# Fitting a minibinder to an Htaa domain-containing protein

The binder covered a patch of aromatic and leucine side chains, edged by polar loops, on an Htaa domain-containing protein from Agromyces rhizosphaerae. It was an 85-residue minibinder that laid its second helix across this surface.

Target sequence: MTDAASHARAVEVDAFAVWSVKSSFRRYVASLADGVCAVSDDVRVLDPHGFLLRGRFHGTRAAFTWTAPSSVRFEGHGGLLAVELRALRLEVGPDSGALSVAAADGGPGRIPFAHAAIGARSGATFRIDLALTAGGAGLFADNYPVGAPLDPMHLMVEP

Starting binder: MSERERAEALIRDFRRLLEEARRLLREVEASGDSPRARANADELEDIISFSRWAIETARKRGPAGQGDFRALRREFDEVERRVER

Predicted structure:
């Protein structure tokens, strides 16, 4: 029998990401007298290395979307430092990858945050290398350049 | 010294640090793409970024705590020693 299902089938399953955003930035905010890091209830803070983010994986190993409702917010410098990453969406295809976040004002749009590339892969875990886009740099008030590296995201897809 | 004068002094200090960090970053980027060079470049980009936030804060909110400058200067000096050894 010719197996028409021999093409990879899309799946929809739980997947967790471990991501520090940018460890040095987090340490800097923690060092500020008025520094705040606030997370939504679904986020677990993993001391010392970032956030555990619950999400849904949809797609194949070659092309997928991962989404999480999570919110991570940083504030400091009397409000001049204000970075909110909310409703994460990671989209990976064979030749491209992008991480986007919801618009800051709650509108329906997405802000392109970072270019994403699959780095190392080990079993059910994807290392996702991230670098700021122009939109992402804008969320940091242009204090990091476009292309600045972020901490990698480690995406763990349940079998 | 007035609050304005203190803020101006902090801005001058952070601008000098910012320029020193940019110069060293160019040296590091010219030295190759080893894991050590990438780590040093990342630290210098942070110092640049944090100096920019501190400058803007001093301009808009008055003098930030002077400890922030000294801590960041120490971090820069440590990176500089590693790069220039």

The binder's F50 and W53 lay mid-patch, among target residues including F25, Y28 and F140. Each variant carried mutations to the working design, meaning the best binder so far. All structures and outcomes here were computed, and none was measured in a lab.

## 1. D46S, F50V and R61G

Judged against the starting design, the variant with D46S, F50V and R61G had a predicted hold that was neither firmer nor looser. Its pose, however, was different. S46 traded hydrogen bonds with the target's S24 and Y144 for one with H154 and packing on P152. V50 left F25 and Y28 for V18, H154 and M156, while G61 lost touch with G78 and L80. These new contacts may have offset the losses. The starting design stayed.

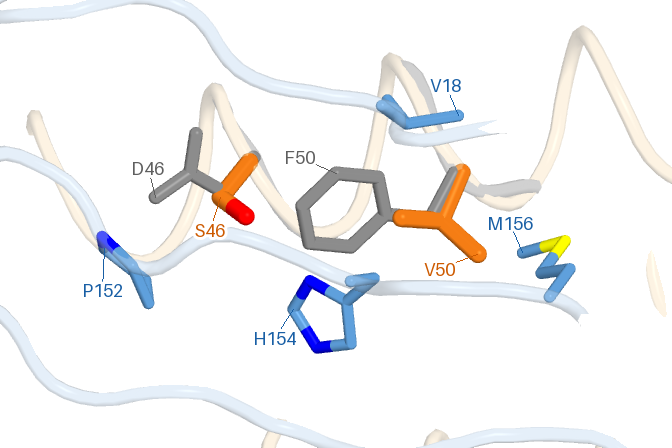
F50V and D46S near target V18, P152, H154 and M156, with the old binder laid onto the new pose, old side chains in gray, new ones in orange and target residues in blue. Dashes in these pictures mark polar contacts in a single prediction; some don't hold up in repeat predictions, and the text doesn't count them.

## 2. R52E

Relative to the working design, R52E made a far poorer predicted binder. The arginine had hydrogen-bonded to the backbone of the target's D142, and the variant could not be placed reliably. Glutamate cannot donate that bond, and its negative charge may also have been repelled by D142.

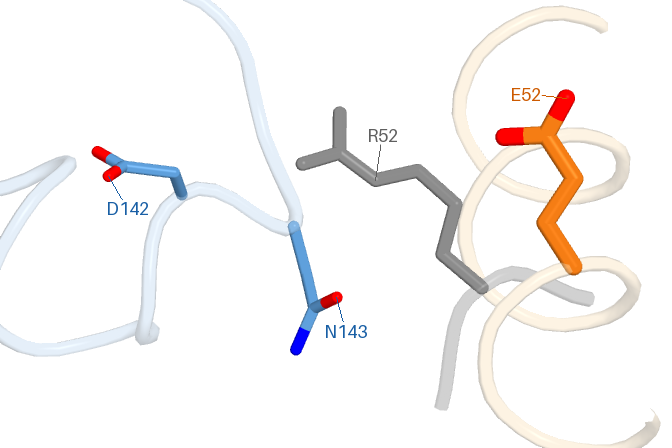
R52E beside target D142 and N143.

## 3. S49R, W53N and T57D

The variant combining S49R, W53N and T57D was expected to bind much more weakly than the working design. S49 had hydrogen-bonded to the target's N143 backbone and T57 to H77, while W53 had touched F25, H77, L81, F140 and N143. No convincing pose remained. Losing the broad indole ring was a plausible cause, but the two new charges could also have contributed.

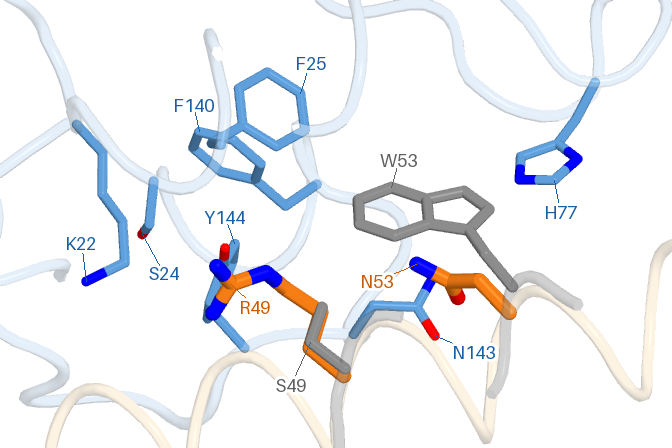
W53N and S49R, laid onto the earlier pose, among target residues including F25, H77, F140, N143 and Y144.

## 4. R52I

With R52I, the modelled hold was far looser than the working design's. Isoleucine could not replace the hydrogen bond to the target's D142 backbone, and the binder's position became uncertain. Since neutral and acidic replacements both fared badly, the likely problem was losing arginine's reach, positive charge or hydrogen-bond donors.

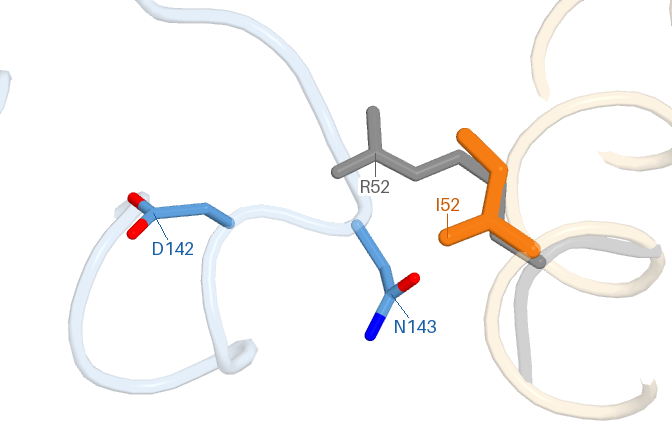
R52I, laid onto the earlier pose, beside target D142 and N143.

## 5. A54N

A54N made a far better predicted binder than the working design. Alanine had only grazed the target's H77, whereas asparagine formed a hydrogen bond with Y28. Its amide apparently had the length and polarity to engage a tyrosine that the binder's F50 already leaned on. A54N was carried forward.

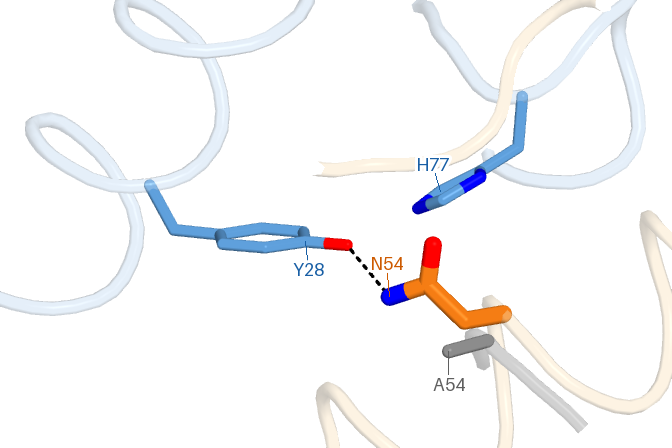
A54N with target Y28 and H77.

## 6. F50L

F50L was predicted to leave binding much weaker than in the new working design. Phenylalanine had rested against the target's F25 and Y28, and with leucine no dependable pose emerged. Leucine is also hydrophobic, but its smaller, branched shape probably matched those rings less well than a flat aromatic face.

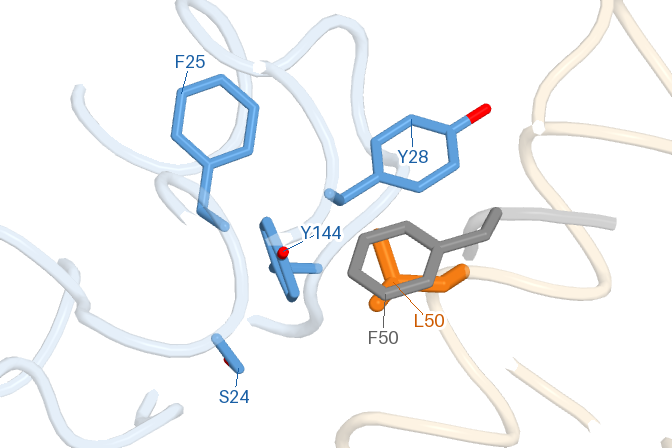
F50L with target S24, F25, Y28 and Y144.

## 7. D46W

Against the working design, D46W loosened the computed hold sharply. Aspartate had hydrogen-bonded to the target's S24 and Y144, a natural job for a carboxylate. The variant had no clear binding arrangement, perhaps because tryptophan could neither accept those bonds nor fit the space.

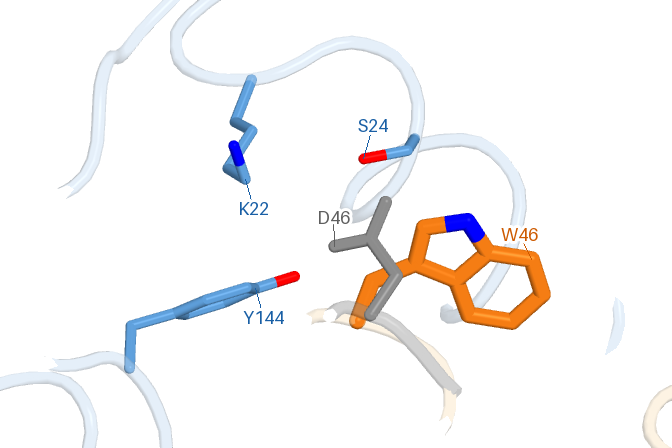
D46W, laid onto the earlier pose, near target K22, S24 and Y144.

## 8. D42N, T57A and D68Q

Together, D42N, T57A and D68Q made a better predicted binder than the working design. D42, originally salt-bridged to the target's K22, by now rested on P149, and N42 did the same. A57 gave up a hydrogen bond to H77 but stayed against it. On the binder's third helix, D68 had made no lasting contact, while Q68 hydrogen-bonded to the target's S31, through both backbone and side chain, and touched L32.

That extra foothold may explain the gain, although no variant isolated it. All three mutations were kept.

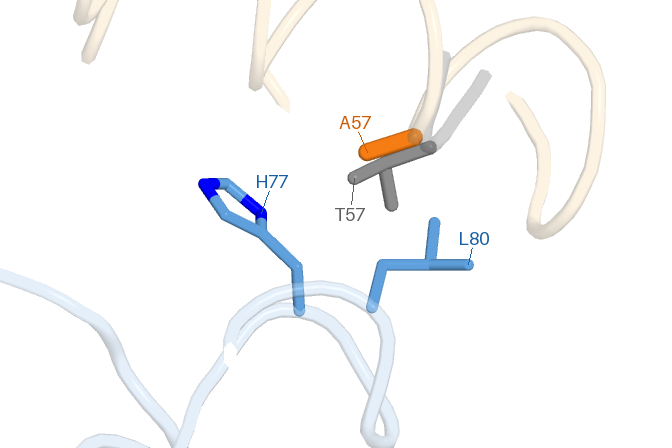
T57A beside target H77 and L80.

## 9. S49A

The S49A variant was expected to bind more strongly than the working design. Alanine lost serine's hydrogen bond to the target's N143 backbone but remained against N143 and Y144, and the binder's W53 gained contact with Y144. The smaller side chain may have let the surfaces settle together, repaying the lost bond. S49A joined the working design.

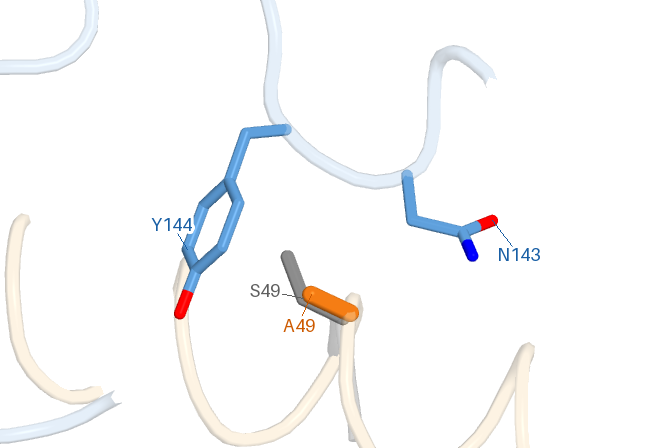
S49A with target N143 and Y144.

## 10. F50W

F50W left the predicted hold about as firm as the working design's. Tryptophan kept contact with the target's Y28, exchanged F25 for S24 and added a hydrogen bond to Y144. A larger aromatic seemed acceptable here, but without a net gain F50 stayed.

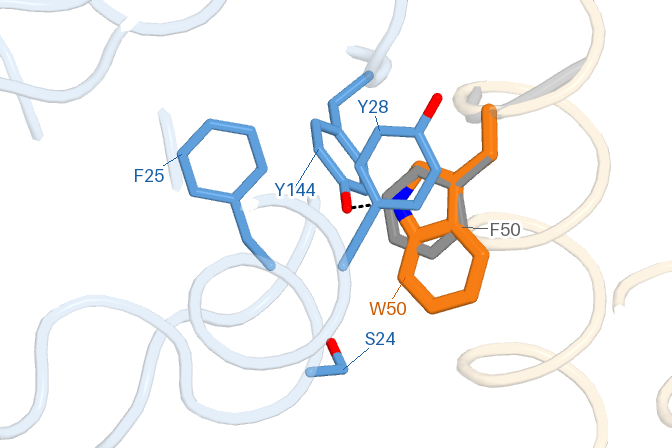
F50W with target S24, F25, Y28 and Y144.

## 11. E45M, W53R and Q68H

Relative to the working design, E45M, W53R and Q68H made a far poorer modelled binder. W53 had touched six target side chains and hydrogen-bonded to the L80 backbone, whereas R53 reached only L81 and N143. H68 stayed against S31 and L32 without the hydrogen bonds, and M45 added A148 to its contact with P145. Elsewhere, the binder's R61 gained the target's H77, while R52 lost N143, by then its hydrogen-bond partner.

Thinner packing at the center was a likely cause, though the mutations' effects could not be separated.

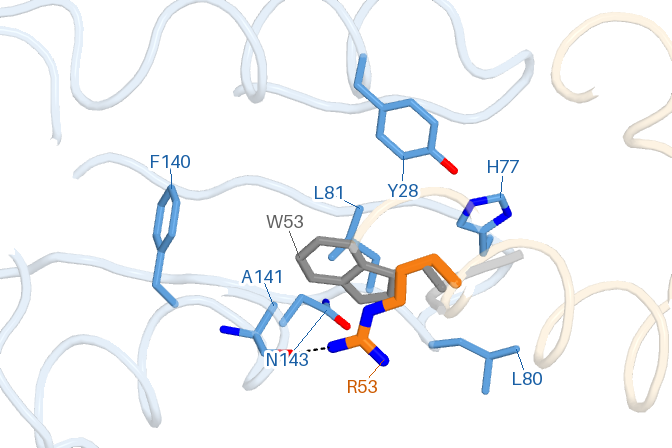
W53R among target residues including H77, L80, L81, F140 and N143.

## 12. N42M, D46N and W53F

With N42M, D46N and W53F, binding was predicted to be much weaker than in the working design. The original residues had engaged the target's P149, its S24 and Y144 pair, and the central pocket, respectively. The variant had no trustworthy pose. Phenylalanine lacks tryptophan's breadth and ring NH, and asparagine lacks aspartate's charge, but the blame could not be assigned to one mutation.

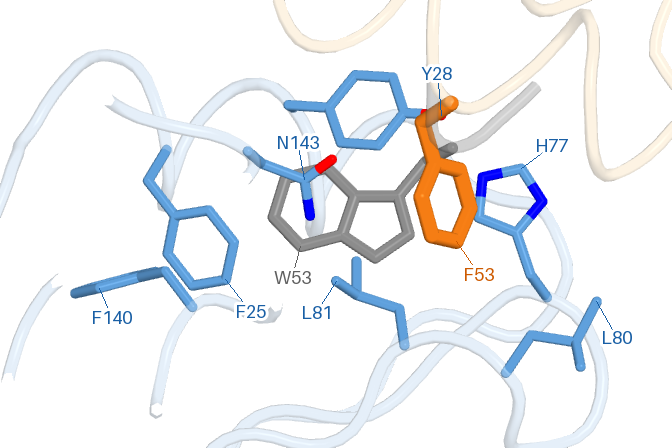
W53F among target residues including F25, H77, L80, L81 and F140.

## 13. F50Y

Judged against the working design, F50Y neither tightened nor loosened the computed hold. Tyrosine preserved the packing on the target's F25 and Y28 and added hydrogen bonds to Y144 and the backbones of S24 and F25. The contacts alone did not explain the tie, though removing water from a hydroxyl can cost as much as its new bonds return. F50 was retained.

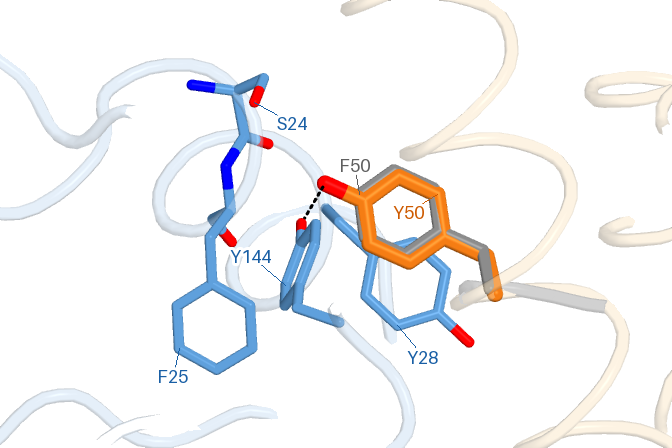
F50Y with target S24, F25, Y28 and Y144.

## 14. A49L

A49L made a far poorer predicted binder than the working design. Leucine still touched the target's N143 and Y144, but the binder's W53 lost contact with both, and with F140. The added bulk probably wedged the surfaces apart, consistent with the earlier benefit of trimming serine to alanine.

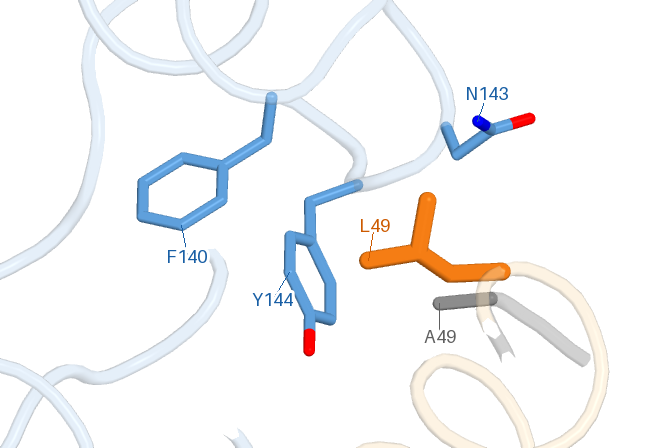
A49L near target F140, N143 and Y144.

## 15. E45Y

The E45Y variant was expected to bind on par with the working design. Glutamate had touched only the target's P145, while tyrosine also covered Y144, A148 and P149, and the binder's N42 gained a hydrogen bond to K22. Why the added contacts brought no benefit was unclear. E45Y was not adopted.

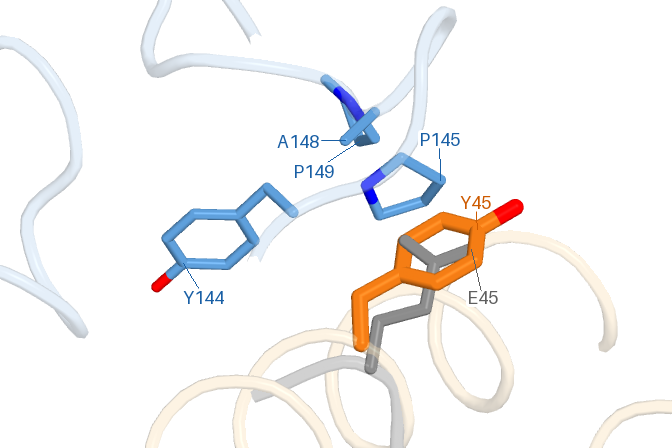
E45Y with target Y144, P145, A148 and P149.

## What this target wants from a binder

The best design carried D42N, S49A, A54N, T57A and D68Q. It had a confidently modelled interface and was predicted to bind far better than the start.

Final binder: MSERERAEALIRDFRRLLEEARRLLREVEASGDSPRARANANELEDIIAFSRWNIEAARKRGPAGQGQFRALRREFDEVERRVER

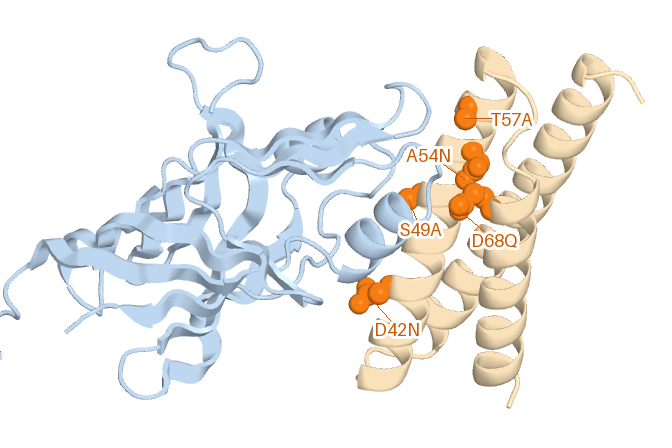
The final complex, with the target in pale blue, the binder in pale orange and side chains that differ from the start as orange spheres.

The predictions favored an aromatic center on the binder's second helix. W53 made the broadest contacts, although it was only ever replaced alongside other mutations. Position 50 suited a ring against the target's Y28, with phenylalanine, tyrosine and tryptophan about equal. Position 49 did best as a small alanine against N143 and Y144.

Around that center, the predictions favored polar side chains: D46 for the target's S24 and Y144, R52 for the loop bearing D142 and N143, and N54 for Y28. Q68, reaching S31, was favored as part of a set with N42 and A57.

They argued against leucine at 49 or 50, tryptophan at 46, and acidic or aliphatic replacements for R52. Extra contacts alone, as with tyrosine at 45 or 50, did not guarantee stronger predicted binding.